The binder covered a largely hydrophobic stretch of beta sheet, along with the loops around it, on a nuclear transport factor 2 family protein from Alphaproteobacteria.

Here is the target: MNNEQASVDMIKSIPPLIPDRLDEARDYFADDFRWHYVNEHLPELNKTYEGVEGLKQFFIDLANKTGGSFNVRIKDAQALGNEFVIAHALPNMTLDGQSFETDAAVIWRIVGGKISEAWDIPGVNSAIRMDEGPAISSLPK

And here is the starting design, a 75-residue minibinder: MKLEKELEKIEKEFLKQIMEFIQDKHKEYFEKGEKAKSEEEYLKVVEEYKKLLKEFIEVFLNLKEKYKKVIEKHQ

Backbone model:
Amino acid sequence: MNNEQASVDMIKSIPPLIPDRLDEARDYFADDFRWHYVNEHLPELNKTYEGVEGLKQFFIDLANKTGGSFNVRIKDAQALGNEFVIAHALPNMTLDGQSFETDAAVIWRIVGGKISEAWDIPGVNSAIRMDEGPAISSLPK
Amino acid sequence: MKLEKELEKIEKEFLKQIMEFIQDKHKEYFEKGEKAKSEEEYLKVVEEYKKLLKEFIEVFLNLKEKYKKVIEKHQ
Repeated sequence: MNNEQASVDMIKSIPPLIPDRLDEARDYFADDFRWHYVNEHLPELNKTYEGVEGLKQFFIDLANKTGGSFNVRIKDAQALGNEFVIAHALPNMTLDGQSFETDAAVIWRIVGGKISEAWDIPGVNSAIRMDEGPAISSLPK
Repeated sequence: MKLEKELEKIEKEFLKQIMEFIQDKHKEYFEKGEKAKSEEEYLKVVEEYKKLLKEFIEVFLNLKEKYKKVIEKHQ
């Protein structure tokens, strides 16, 4: 429907979600916005970040964990009415000369024309390799 | 039931599905991956999780279709 395409377009119009650009994005987000990162491989980041300032802290935390190599591209996005957009994201990073790309679902909740909540859910095989230990590089710590 | 209430019910159902997927399925399969004793076992857990993610996306698509039908019924 026309409203659904507008929701998808809104999500695609957000400036890159990196710490230096979040002030440009601020008008997209509700004051009580919450970002839920769901990744048990990164337990210190596996939590809810509050507000746009929390989202800024999330990307700082992620940049520190990935040495600044983290990037993401959106493969596809679809809306459910005016309230939800689900995006198929492809986060990628390079650690110790090895590049990884995985699948993630990012679910955006839109209330009153503002983003009120999001869930960022990388695949269970999205472990960040910090060294070459066991033969299975994606195993949790 | 008014249109807005019918649509809200679908949106609340999807919110419930998000929470169930995170709390039940994602966590379960992370734990299965931690318990894997070989690369073969681990990759099997990953493939099973990919199927669960597809099923979650199908839940979204089914709710999207239901949303569309509710709107069409009230036109």

Two binder helices lay across target strand residues such as L80, F84, I107 and W119, reaching the loops around E40, G81 and V124. All structures were modeled, and the effects on binding are estimates that no experiment has tested. We will compare each mutant with the parent sequence, meaning the best design up to that point.

## V46->L

We begin in the binder's second helix with V46->L, which underperformed in silico. Valine had rested against target N125, whereas leucine only grazed target V124 and I128. The longer side chain may have fitted this loop less well, and valine stayed.

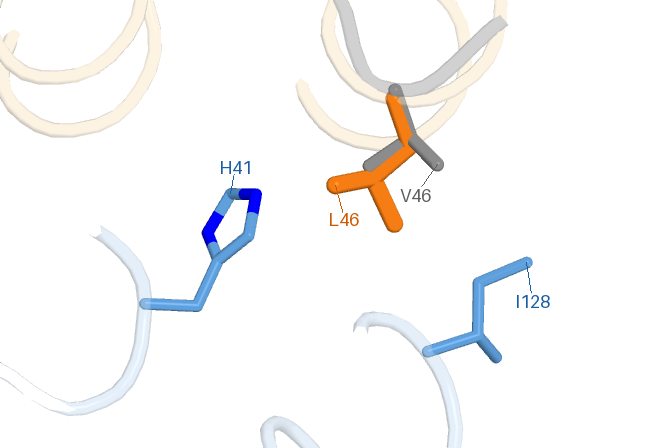
V46->L near target H41 and I128, with the old binder laid onto the new pose, the old side chain gray, the new one orange and target residues blue. These views use one predicted model apiece and draw its polar contacts as dashes; the text follows the consensus of the predictions, so the two can differ.

## Y67->E

Farther along that helix, Y67->E underperformed by a wide margin in silico. The tyrosine had covered target L80 and G81, and the mutant could not be placed reliably. A charge probably suited this nonpolar spot poorly, though we have no dependable contacts to confirm it.

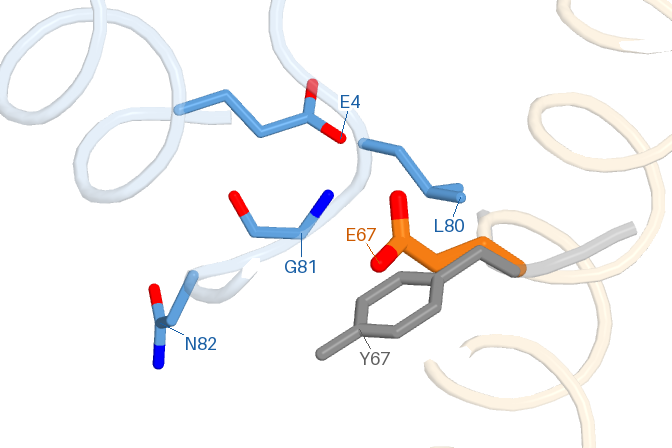
Y67->E laid onto the earlier design's pose, with target E4, L80, G81 and N2's fellow asparagine N82.

## L53->M

The substitution L53->M, midway along the second helix, outperformed the parent sequence in silico. Leucine had scarcely reached target A105; methionine settled against it, and binder I57 gained contact with target I86. A longer, flexible chain plausibly bridged the distance to the small alanine. M53 was carried forward.

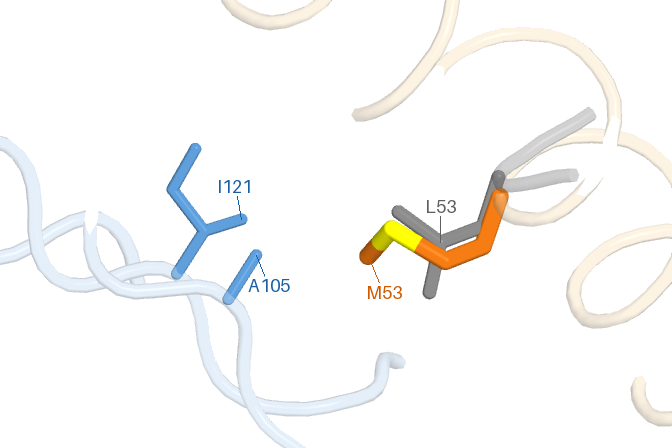
L53->M with target A105 and I121.

## H26->N

In the first helix, H26->N underperformed in silico. Histidine had touched target V38 and V124 while hydrogen bonding to E40 and the P122 backbone. Asparagine made only a backbone hydrogen bond to target N125, and binder F21 lost contact with target I121. The ring apparently combined shape and polarity in a way the smaller amide could not.

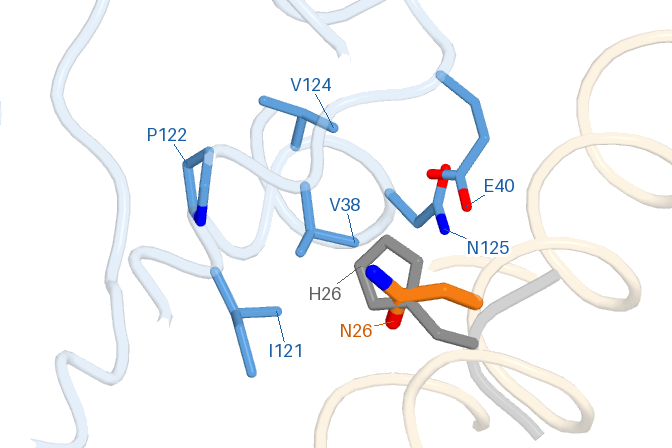
H26->N among target V38, E40, I121, P122, V124 and N125.

## I57->A

Trimming the second helix with I57->A gave a mutant that underperformed in silico. Isoleucine had leaned on target I86, but alanine found no lasting partner. Binder F14 picked up a contact with that same target residue, seemingly too little to compensate.

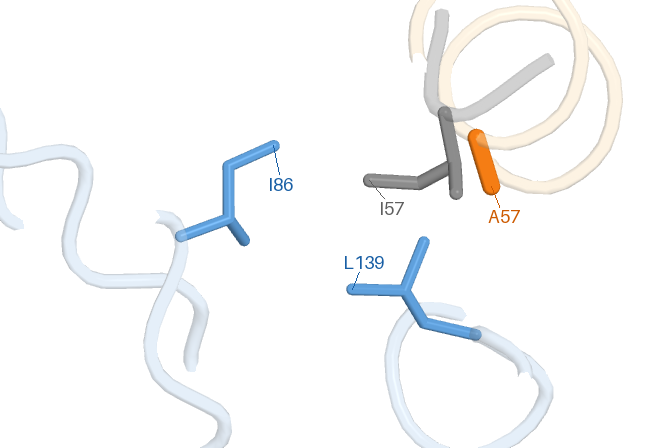
I57->A with target I86 and L139.

## I10->V

I10->V shortened a side chain in the first helix and underperformed in silico. Both residues merely brushed target L80, so the contacts leave this result unexplained.

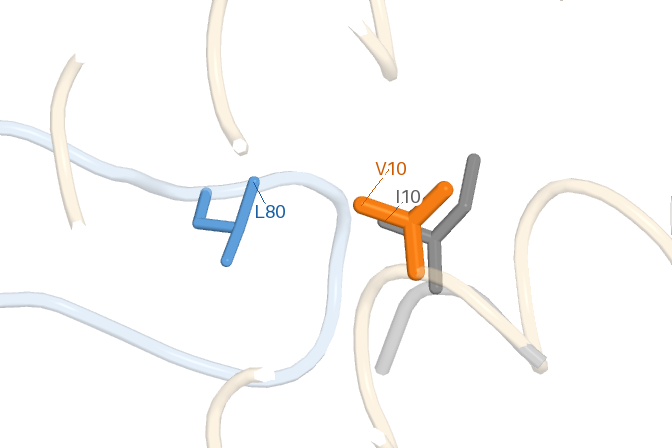
I10->V beside target L80.

## Y67->L

Back at binder position 67, Y67->L underperformed the parent sequence in silico. Leucine still met target L80 and G81, and binder I10 gained contact with L80. Taken with the glutamate result, this suggests that the site preferred a broad ring, which can lie against the exposed backbone of a glycine.

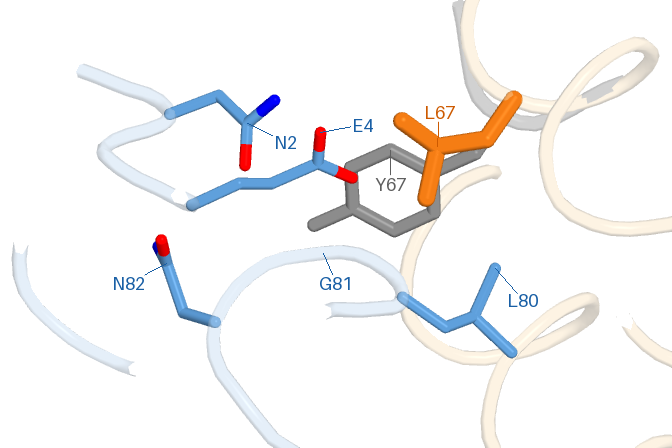
Y67->L with target N2, E4, L80, G81 and N82.

## Y29->E

With Y29->E in the first helix, the mutant outperformed its parent in silico. Tyrosine had made a backbone hydrogen bond to target N125, while glutamate had no persistent target contact. The contacts do not account for the gain. E29 joined M53 in the parent sequence.

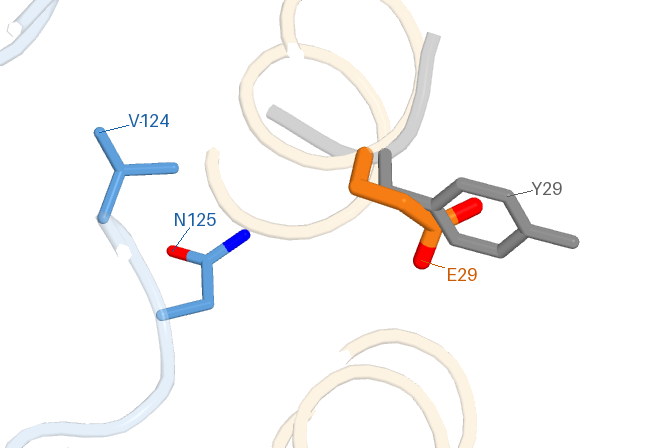
Y29->E near target V124 and N125.

## Y49->H

In silico, the second-helix substitution Y49->H ran about level with the parent sequence. Histidine preserved tyrosine's contact with target G123 and added N125, while binder F14 gained target I107. Exchanging these rings added contacts without a clear benefit, and tyrosine was retained.

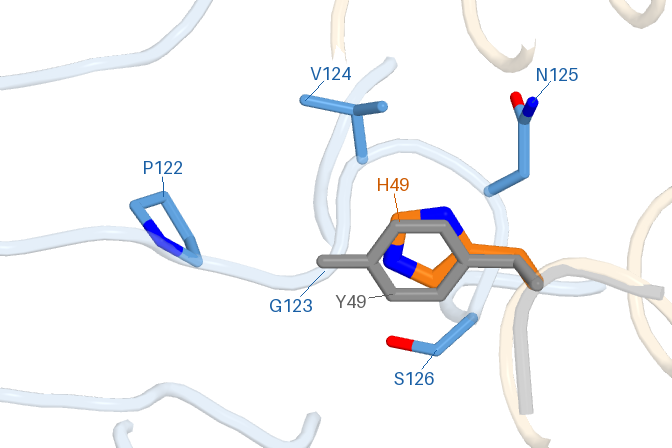
Y49->H alongside the target loop from P122 to S126.

## F30->I

F30->I, in the first helix, underperformed in silico. Phenylalanine had spanned target E40 and H41; isoleucine reached only H41. Binder H26 also lost its contact with target V38 and its hydrogen bond to E40, so the phenyl ring may have helped hold its neighbor in place.

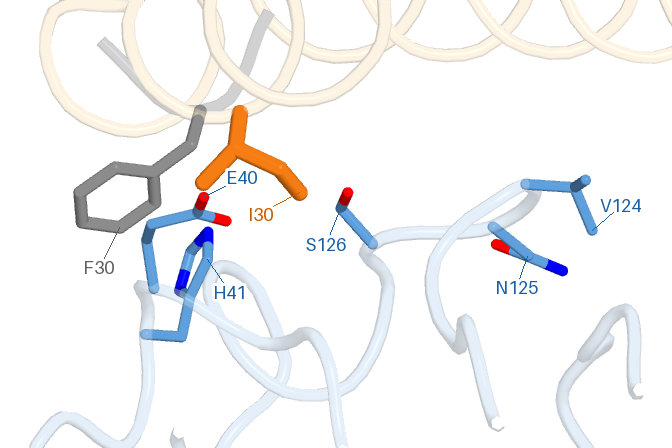
F30->I with target E40, H41 and V124 through S126.

## F30->R

At the same position, F30->R underperformed severely in silico. Arginine kept both of phenylalanine's partners, target E40 and H41, and even formed a salt bridge with E40. Yet the hydrogen bond from binder H26 to that glutamate disappeared again. That shared loss may have hurt both mutants, although it does not explain why arginine cost more.

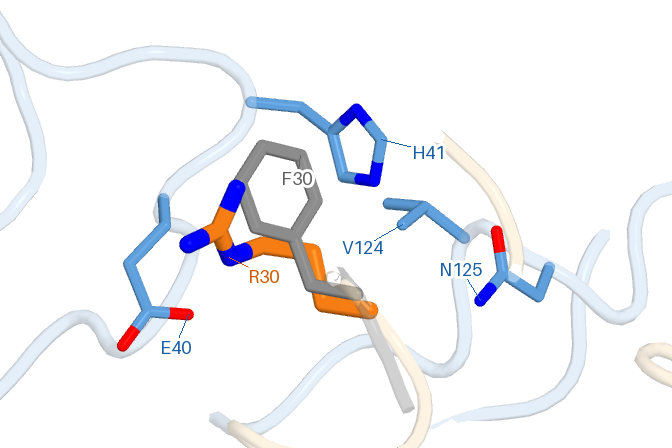
F30->R with target E40, H41, V124 and N125.

## F21->Y

Adding a hydroxyl in the first helix through F21->Y left performance essentially unchanged in silico. Either ring lay against target I121. Binder F14, L15 and M53 gained target I107, R109 and D103, respectively, while binder I18 lost target F84. The hydroxyl seemed tolerated, but the parent sequence kept phenylalanine.

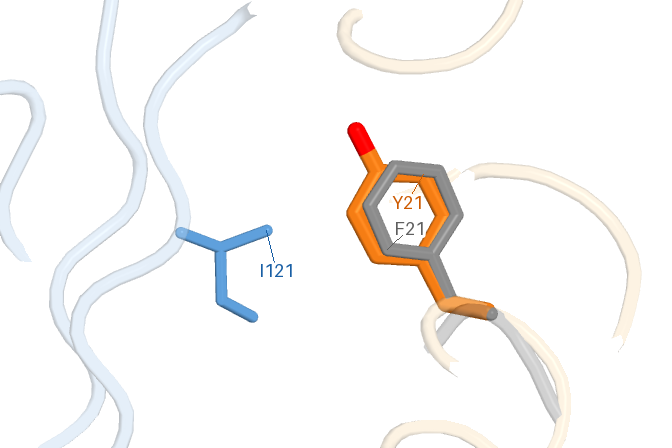
F21->Y beside target I121.

## F60->Y

The same chemical change in the second helix, F60->Y, greatly underperformed in silico. Tyrosine retained the contacts with target Q78, A79, L80 and I86, adding hydrogen bonds to Q78 and the A79 backbone. However, binder L63 came away from target L80. Burying a hydroxyl means stripping away its water, and the new bonds perhaps repaid neither that cost nor the disturbed packing.

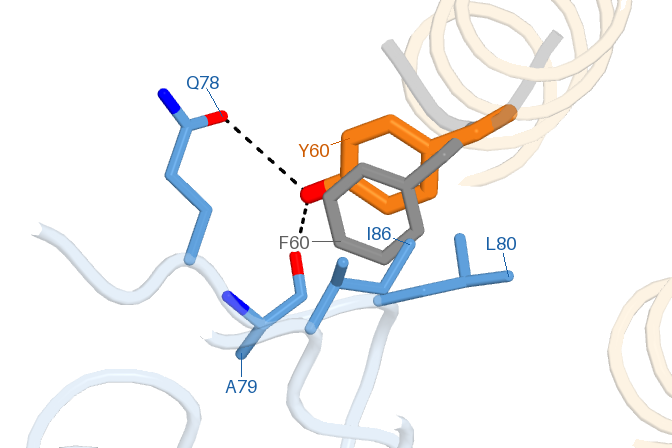
F60->Y among target Q78, A79, L80 and I86.

## Y49->S

Y49->S removed a ring from the second helix and outperformed the parent sequence in silico. Where tyrosine had rested on target G123, serine touched V124 and hydrogen bonded to its backbone and to N125. Binder F14 also gained target I107, but that had happened with histidine too, without benefit. The likelier explanation is that a small polar side chain fitted this loop closely. S49 was carried forward.

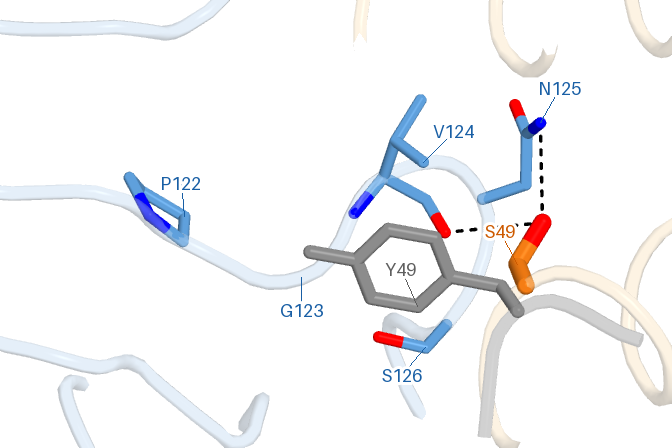
Y49->S alongside target P122 through S126.

## V45->L

One helical turn away, V45->L roughly matched the parent sequence in silico. Valine and leucine both only skimmed target N125. Binder H26 gained target I121 and binder Y42 gained target N125, but with no clear advantage, the substitution was not kept.

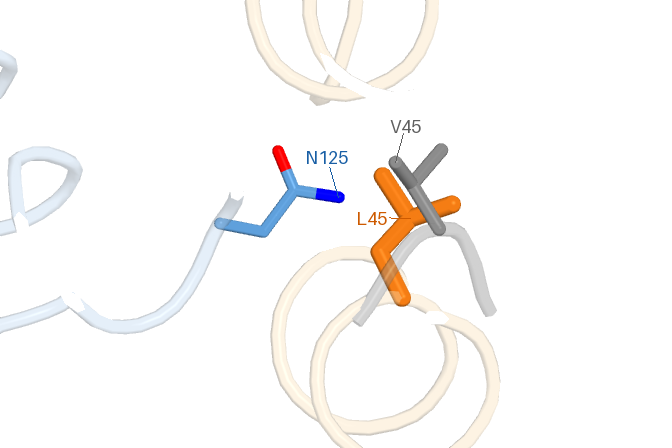
V45->L near target N125.

## F14->Q

In the first helix, F14->Q underperformed heavily in silico. Phenylalanine had nestled among target L80, F84 and I107, and the glutamine mutant yielded no trustworthy placement. A polar amide was presumably a poor replacement in this hydrophobic cluster.

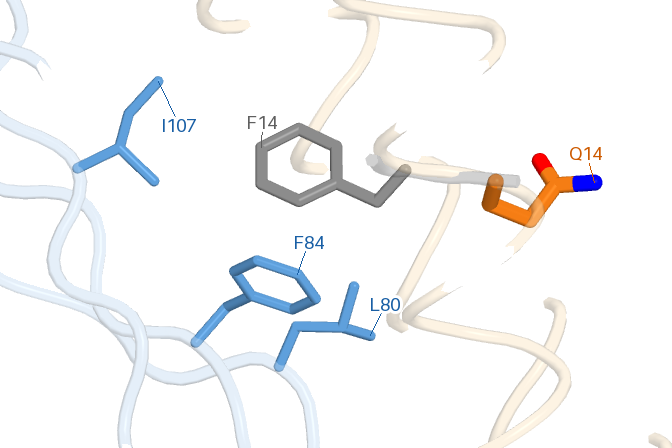
F14->Q laid onto the earlier design's pose, with target L80, F84 and I107.

## The design and its interface

The best design combined L53->M, Y29->E and Y49->S. It far outperformed the starting design in silico, with a confidently predicted interface.

Here is its sequence: MKLEKELEKIEKEFLKQIMEFIQDKHKEEFEKGEKAKSEEEYLKVVEESKKLMKEFIEVFLNLKEKYKKVIEKHQ

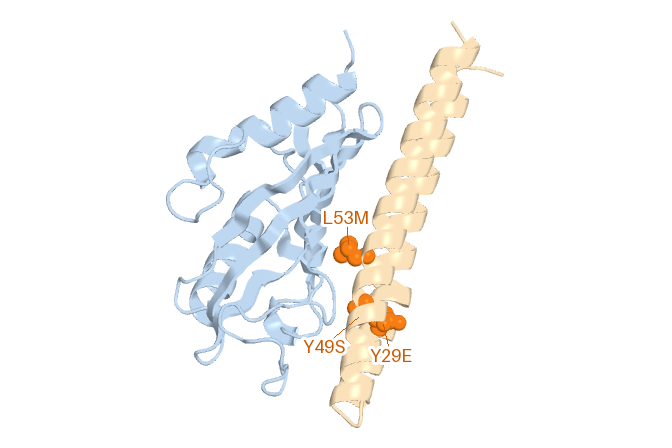
The whole final complex, with the target pale blue, the binder pale orange and side chains that differ from the start as orange spheres.

So what did this target want? Over the sheet, the predictions favored hydrophobic side chains: binder F14 against target L80, F84 and I107, binder F60 against target L80 and I86, methionine at 53 reaching target A105, and isoleucine over alanine at 57. Binder L15, I18, I22 and F56 extended that surface, and binder K64 formed a salt bridge with target E4, though none of these was varied.

At the loops, the predictions favored rings in some places: binder Y67 over target G81, and binder H26 and F30 together beside target E40. At binder position 49, they favored a small serine that hydrogen bonded to target V124 and N125. Glutamate was preferred at binder position 29 for unclear reasons, although in the final model it touched target V124 and made a backbone hydrogen bond to N125.

The predictions argued against adding polarity at binder positions 14 and 60, and against replacing the rings at 26, 30 and 67. They favored preserving the existing fit over gaining a hydrogen bond or salt bridge at a neighbor's expense.